# Binder design review: the helix-and-strand face of a PadR regulator

A tyrosine on a target helix, touched by both helices of the binder, marks this site on a bacterial transcription regulator PadR N-terminal domain-containing protein. The site continues onto strands bearing both acidic and basic side chains.

Target sequence: MNTKNYFLSGVTELLILAILSKKDAYVYEIVKIINNESQDAFSLSLNTIYASTYKLENERKISEYSKRVGKKRTRVYYHIEEAGLEYLYDLMNNYRIITSKVNDILDLFTDDELNMGGHSNNE

Starting design, a 63-residue minibinder: NMSEEEIKKDLKKHRYILKRVLAVSKGKEEKYADALAEIYFAVGSEDFEKAERLLEELERKVQ

Predicted starting complex, target first:
């Protein structure tokens, strides 16, 4: 797993639930929205998307249903449930807190040059 | 009614195929990336017959 995919794996459920909070969607719509809104900065594999939707459906945070989209074609759509909305808001809140605290920690160690003036002894 | 039975049957097939492909590919996703893409594309197109054939081929490779 490269470093970009490492971070993406942590936010996949958040992105899926955020999209579904605005509209029911099928898997290709979810992938397309993520790619377009990120301006192709990253893309998630179908495996990653389906692993996440499978887990979220098992947890009753989303549901799926078949919809006819032509003469003989159906399509599986996903719908966010109340438990999914609650989880989304929890994820959004924790994402904001965690990224803020990570930045605080990183800033502490990247501020060594600002702290060095009093302690470096210049030797 | 018949259409309700068809909807439940399609959803069960969808779930069953996903369970199998996720299980067989766990920890090997990059090694079998091309095969997985074909399986997932067939699943997303609701072509469960094709998805199952491709999945059986992958299951034999992975054992």
């Amino acid at each position: 797993m490269n470093t970009k995919n490492y971070f993406l794996s942590g936010v996949t459920e958040l992105l899926i639930l955020a999209i579904l909070s605005k509209k029911d969607a099928y898997v290709y719509e979810i992938v397309k929205i993520i790619n377009n809104e990120s301006q192709d900065a990253f893309s998630l594999s179908l495996n990653t998307i389906y692993a996440s939707t499978y887990k979220l459906e098992n947890e009753r945070k989303i549901s799926e249903y078949s919809k006819r989209v032509g003469k003989k074609r159906t399509r599986v759509y996903y719908h966010i449930e109340e438990a999914g909305l609650e989880y989304l808001y929890d994820l959004m809140n924790n994402y904001r807190i965690i990224t803020s605290k990570v930045n605080d920690i990183l800033d502490l160690f990247t501020d060594d040059e600002l702290n060095m003036g009093g302690h470096s002894n210049n030797e | 009614n018949m259409s309700e039975e068809e909807i439940k049957k399609d959803l069960k097939k969808h779930r069953y195929i996903l369970k199998r492909v996720l299980a067989v590919s766990k920890g090997k996703e990059e090694k079998y990336a091309d095969a997985l893409a074909e399986i997932y594309f067939a699943v997303g197109s609701e072509d469960f017959e094709k998805a199952e054939r491709l999945l059986e081929e992958l299951e034999r490779k992975v054992q």

That tyrosine is the target's Tyr50. The binder's first helix lies against it and against target Tyr54, Glu57 and Glu64, while the second helix and the following loop reach target Tyr28, Asn47 and Arg75. All structures here are predicted, and every outcome is computed from their interfaces, not measured.

## 1. Aspartate in place of Glu6

With aspartate in place of the binder's Glu6, the design scores about level with the start, which remains the running best. Neither side chain holds a steady target contact from this first-helix position, which probably explains the tolerance. Elsewhere, binder Met2 gains a backbone hydrogen bond with target Arg68, and binder Glu46 a salt bridge with target Arg73, to no evident benefit.

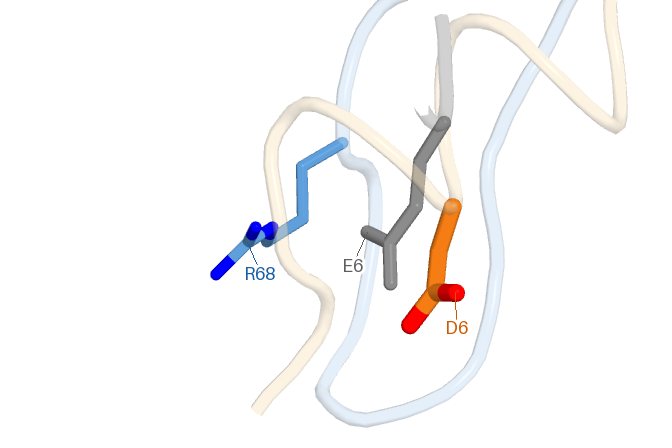
Aspartate in place of binder Glu6, with target Arg68; close-ups show the old side chain in gray, the new one in orange and target residues in blue. Each close-up shows one of several predicted models, with close polar atoms joined by dashes; the text goes by what most predictions agree on, which may be fewer bonds.

## 2. Aspartate in place of Ser45

Aspartate in place of Ser45, on the binder's second helix, makes predicted binding stronger and is carried forward. The serine only grazes target Tyr28, whereas the aspartate forms a salt bridge with target Arg75. Pairing with that positive charge is the likely source of the gain.

Other contacts shift too. Binder Leu22 and Phe41 now reach target Tyr50 and Leu46, respectively, and binder Ser25 hydrogen-bonds to target Asn47, while binder His14 loses its hydrogen bond to target Glu64.

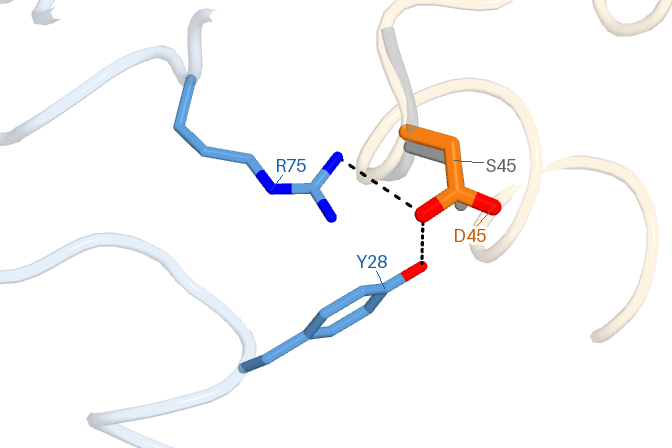
Aspartate in place of binder Ser45, with target Tyr28 and Arg75.

## 3. Tyrosine in place of Ser25, leucine in place of Tyr40

This step gives the binder tyrosine in place of Ser25 and leucine in place of Tyr40, and it scores far below the running best. Both original residues hydrogen-bond to target Asn47, and the Tyr40 ring also rests against target Leu46, Asn47 and Tyr50.

The variant cannot be placed reliably on the target. Leucine lacks the ring and hydroxyl, and tyrosine may be too bulky for the serine's space, but the two effects cannot be separated.

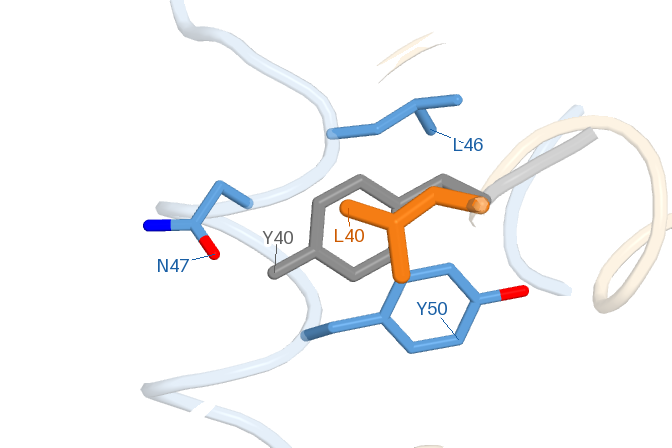
Leucine in place of binder Tyr40, with target Leu46, Asn47 and Tyr50.

## 4. Methionine in place of Arg15

Predicted binding is much weaker with methionine in place of the binder's Arg15. From the first helix, the arginine lies along target Tyr54, forms salt bridges with target Glu57 and Glu64, and hydrogen-bonds to target Asn58. Methionine offers a long flexible chain with no charge or hydrogen-bond donor, and the model finds no convincing arrangement for the complex. This acidic patch appears to need a positive partner.

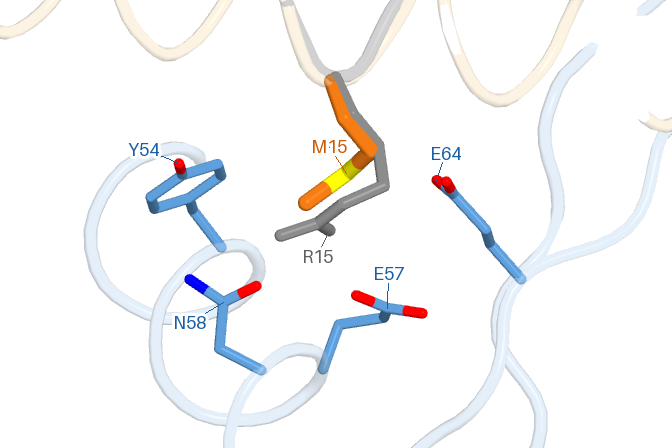
Methionine in place of binder Arg15, with target Tyr54, Glu57, Asn58 and Glu64.

## 5. Tryptophan in place of Leu22, serine in place of Glu29

Tryptophan in place of Leu22, together with serine in place of Glu29, gives a far poorer predicted binder. The leucine, on the binder's first helix, fits against target Tyr50, Ala51 and Tyr54, of which tryptophan keeps only Tyr54. In the binder's loop, serine gives up the glutamate's faint contact with target Asn47.

Binder Arg15 loses its hydrogen bond to target Asn58, and binder Ser25 and Tyr40 lose theirs to Asn47. New contacts from binder Ile7, Asp10 and Ala33 do not compensate. The large ring may shift the binder on the target, though the loop change could also contribute.

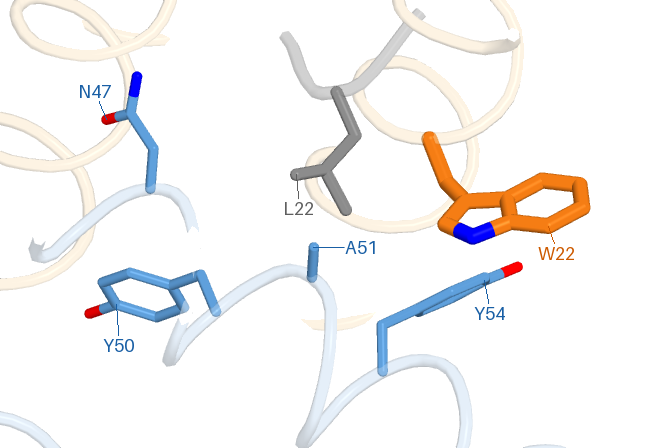
Tryptophan in place of binder Leu22, with target Asn47, Tyr50, Ala51 and Tyr54.

## 6. Valine in place of Glu46

With valine in place of Glu46, in the loop after the binder's second helix, the design scores above the running best and replaces it. The glutamate hydrogen-bonds to target Thr74 and to the backbone of target Arg75 and Val76. Valine gives up those bonds but still sits against Thr74 and Arg75.

A compact nonpolar group may suit this strand surface better, since hydrogen bonds do not always repay the cost of ordering a flexible, charged side chain and stripping away its water.

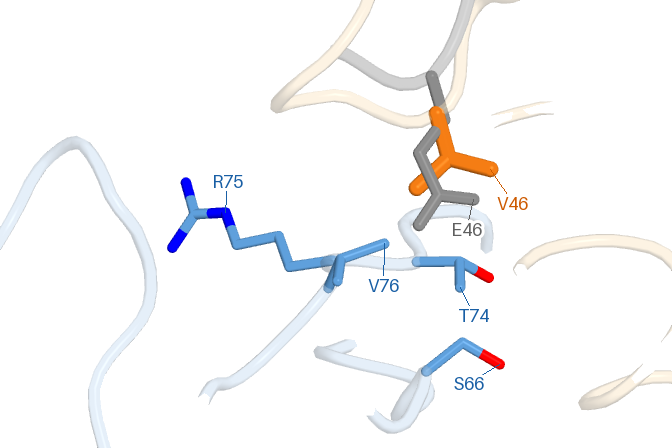
Valine in place of binder Glu46, with target Ser66, Thr74, Arg75 and Val76.

## 7. Serine in place of Lys19, isoleucine in place of Val46

Serine in place of Lys19 and isoleucine in place of Val46 leave the design less likely to bind, by the model. Binder residue 19 still meets target Tyr54, and binder residue 46 still meets target Thr74 and Arg75, but binder Leu11 loses contact with target Glu64. Isoleucine's extra carbon might nudge the binder away from the strands, although either change could be responsible.

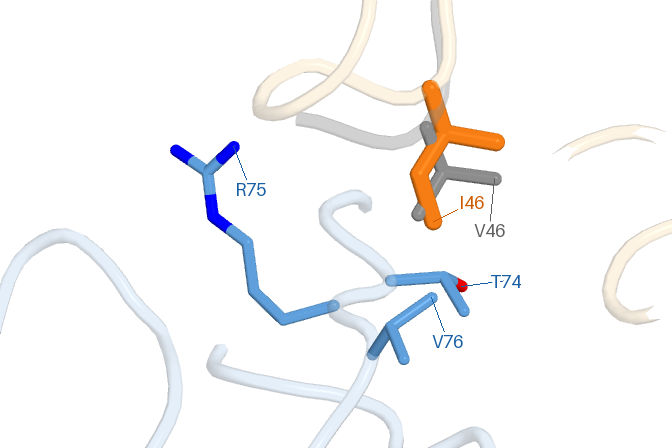
Isoleucine in place of binder Val46, with target Thr74, Arg75 and Val76.

## 8. Leucine in place of Glu29

Leucine in place of Glu29, in the loop between the binder's first two helices, weakens predicted binding sharply. The glutamate only brushes target Asn47, and leucine makes fuller contact with it, so the contacts do not explain the drop. One possibility is that a hydrophobic group is poorly suited to a loop beside this polar amide.

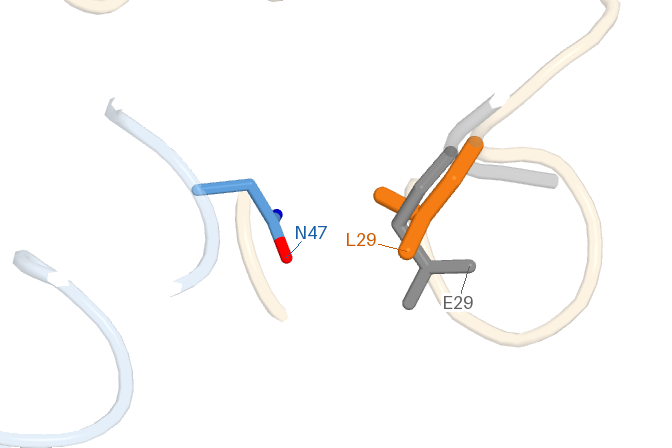
Leucine in place of binder Glu29, with target Asn47.

## 9. Glutamine in place of Val46

The design with glutamine in place of binder Val46 scores below the running best. Both side chains lie against target Thr74 and Arg75, so no lost contact accounts for the difference. Glutamine resembles the earlier glutamate without its charge, which suggests that valine's advantage lies in its compact, nonpolar shape and goes beyond being neutral.

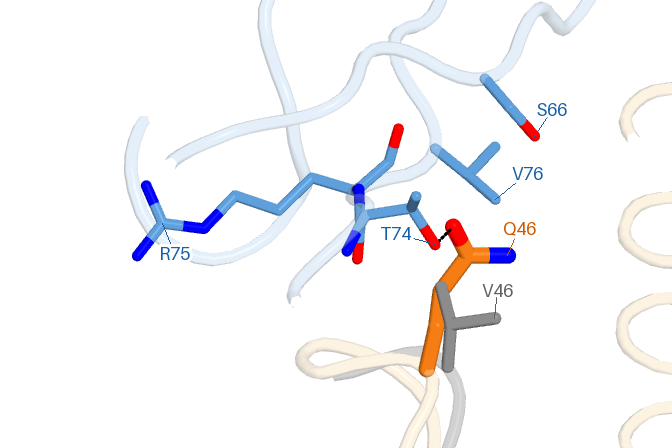
Glutamine in place of binder Val46, with target Ser66, Thr74, Arg75 and Val76.

## 10. Leucine in place of Val43

Putting leucine in place of Val43, on the binder's second helix, yields a poorer predicted binder. Each residue contacts target Tyr50, and no other contact changes. Both are hydrophobic, so shape is the likely issue: leucine is longer, branches farther from the backbone and may sit less snugly against the ring.

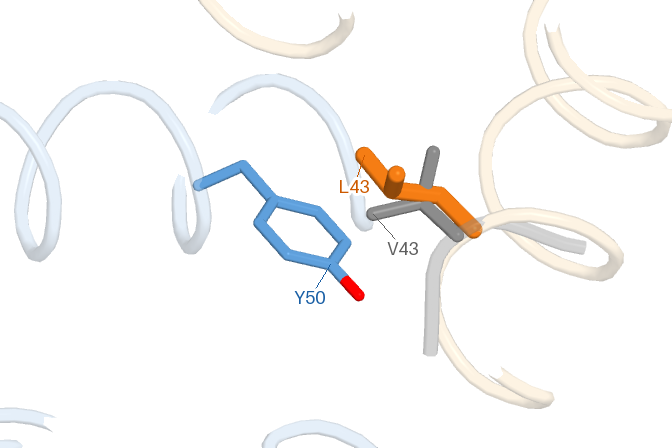
Leucine in place of binder Val43, with target Tyr50.

## 11. Valine in place of Tyr40

By the model, valine in place of the binder's Tyr40 makes binding far less likely. The tyrosine spans target Leu46, Asn47 and Tyr50 and hydrogen-bonds to Asn47, whereas the valine variant has no dependable predicted placement. Unlike step 3, this step isolates position 40. A short aliphatic side chain probably replaces neither the ring's broad surface nor the polar bond.

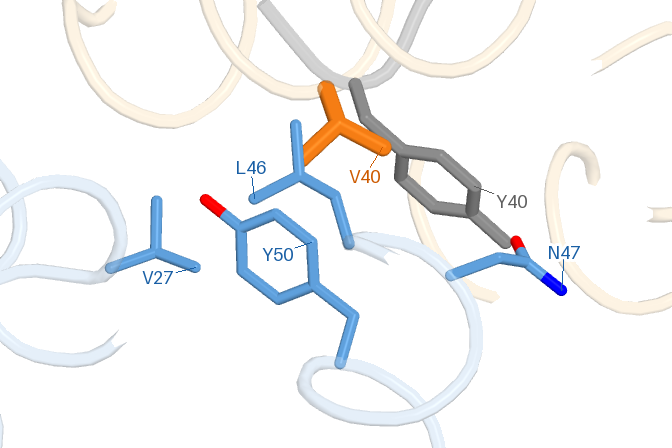
Valine in place of binder Tyr40, with target Val27, Leu46, Asn47 and Tyr50.

## 12. Valine in place of Leu22

Valine in place of the binder's Leu22 scores far below the running best. Leucine fills the space by target Tyr50, Ala51 and Tyr54, and with valine the model is unsure where the binder sits. Valine is presumably too short to fill that space. Together with the less conclusive tryptophan variant, this suggests a narrow size preference.

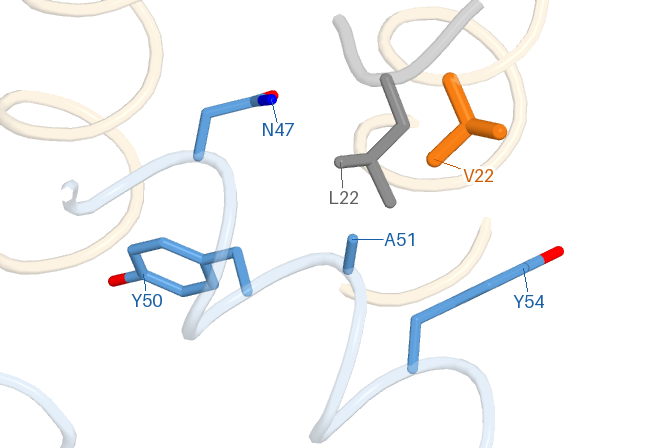
Valine in place of binder Leu22, with target Asn47, Tyr50, Ala51 and Tyr54.

## 13. Alanine in place of Lys19

Predicted binding is essentially unchanged with alanine in place of the binder's Lys19, and the running best keeps its lysine. Alanine still touches target Tyr54, so the part of the side chain nearest the first helix seems sufficient. This points toward isoleucine as the trouble in step 7, although serine at position 19 is not tested alone.

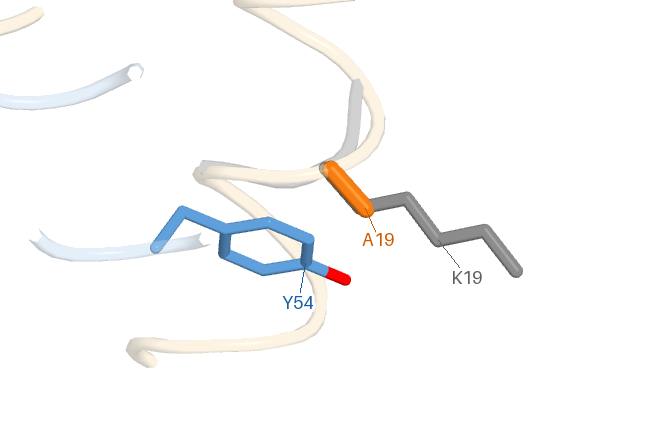
Alanine in place of binder Lys19, with target Tyr54.

## 14. Asparagine in place of Leu11

Asparagine in place of Leu11, on the binder's first helix, scores on a par with the running best and is not carried forward. Leucine contacts target Glu64, Tyr65 and Val76. Asparagine keeps only Glu64 but hydrogen-bonds to its backbone, while binder Ile7 takes up the contact with Tyr65. These gains may offset the lost packing.

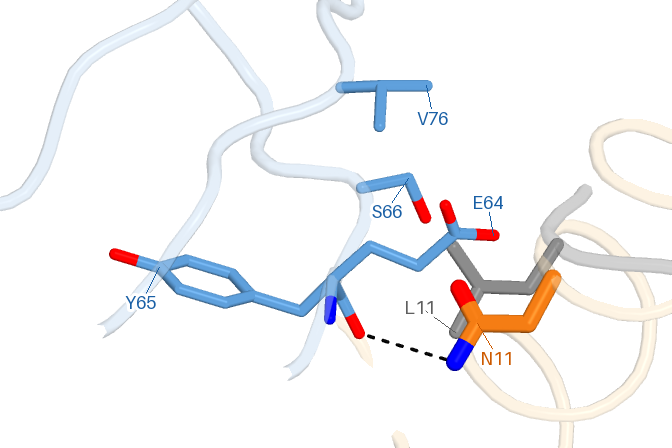
Asparagine in place of binder Leu11, with target Glu64, Tyr65, Ser66 and Val76.

## 15. Leucine in place of both Lys28 and Val43

When the binder has leucine in place of both Lys28 and Val43, predicted binding is weaker. Its loop position 28 has no lasting target contact before or after, and leucine at 43 only skims target Tyr50, where valine sits firmly. Step 10 suggests that the change at 43 could account for the decline, leaving the loop change's effect unknown.

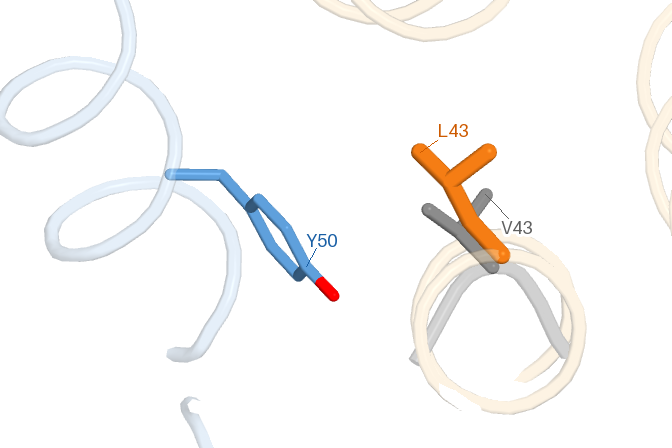
Leucine in place of binder Val43, with target Tyr50.

## 16. Serine in place of Ile7, isoleucine in place of Asp10

Serine in place of Ile7 and isoleucine in place of Asp10, both early in the binder's first helix, make a better predicted binder, which becomes the running best. At position 7, a glancing contact with target Ser66 becomes a hydrogen bond. At position 10, isoleucine keeps the aspartate's light touch on target Ser66 and Thr74 and extends it to target Val76. Binder Glu6 also gains a salt bridge with target Arg68.

The new polar bonds plausibly secure this end of the helix, but neither change can be credited alone.

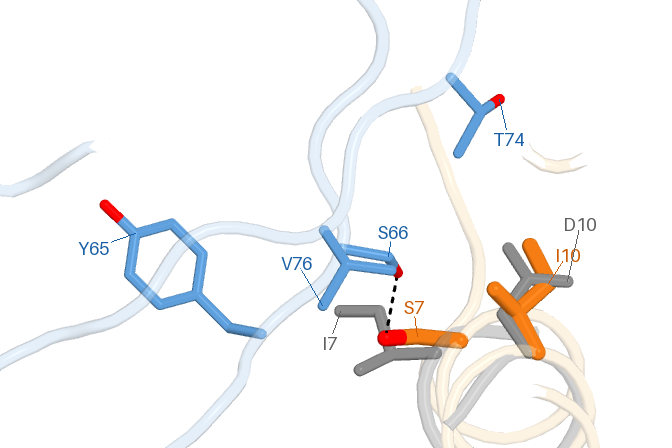
Serine in place of binder Ile7 and isoleucine in place of binder Asp10, with target Tyr65, Ser66, Thr74 and Val76.

## 17. Alanine in place of Val43

With alanine in place of the binder's Val43, predicted binding is much weaker. Alanine no longer reaches target Tyr50 and only grazes target Val76. Binder Leu22 also loses Tyr50, and binder Phe41 and Gly44 lose their backbone hydrogen bonds with target Tyr28 and Arg75, respectively.

New contacts, including hydrogen bonds from binder His14 to target Glu64 and between the backbones of binder Gly44 and target Val76, do not make up for this. The valine seems to act as a spacer that keeps its neighbours aligned.

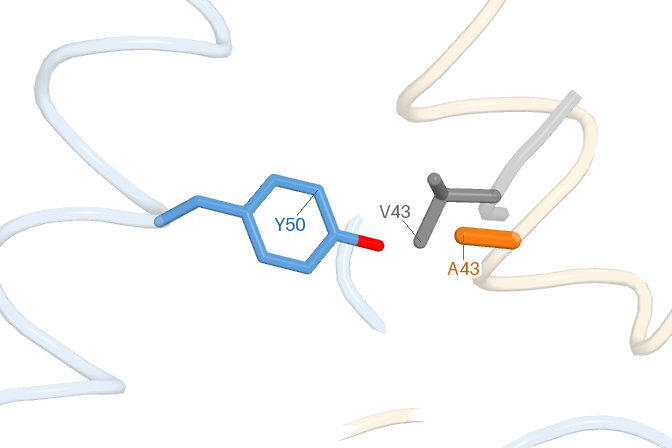
Alanine in place of binder Val43, with target Tyr50.

## The resulting design

The best design overall comes from step 16 and differs from the start by Ser7, Ile10, Asp45 and Val46. It scores far above the start, and its interface is predicted with confidence.

Final sequence: NMSEEESKKILKKHRYILKRVLAVSKGKEEKYADALAEIYFAVGDVDFEKAERLLEELERKVQ

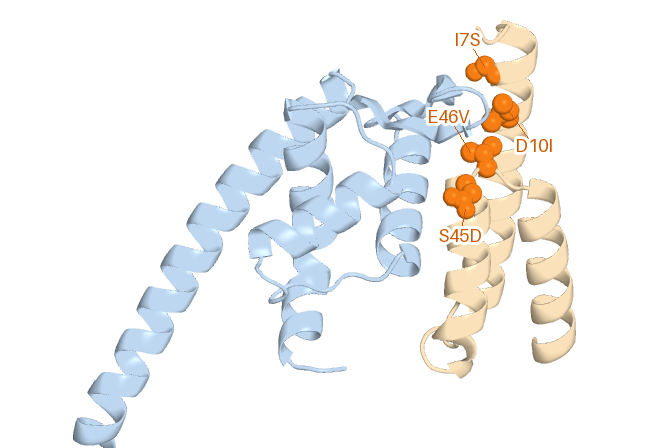
The whole final complex, with the target in pale blue, the binder in pale orange and side chains that differ from the start as orange spheres.

## What this target wants from a binder

The predictions favor closely fitted packing around target Tyr50 and Tyr54. On the binder, that means leucine at 22, valine at 43 and a tyrosine at 40 that also hydrogen-bonds to target Asn47. Binder Leu18 and Phe41 extend this surface but are untested. Charge pairing is favored on either side, with binder Arg15 facing target Glu57 and Glu64, and binder Asp45 facing target Arg75.

Along the target's strands, the model prefers compact valine at binder position 46, and Ser7 with Ile10 as a pair. The binder tolerates aspartate at 6, asparagine at 11 and alanine at 19.

The predictions argue against removing the binder's charge at 15, shrinking 22 or 40, resizing 43 in either direction, placing a long polar side chain at 46 or putting leucine at 29. Bulky aromatics at 22 and 25 also look unfavorable, though each is seen only alongside another change.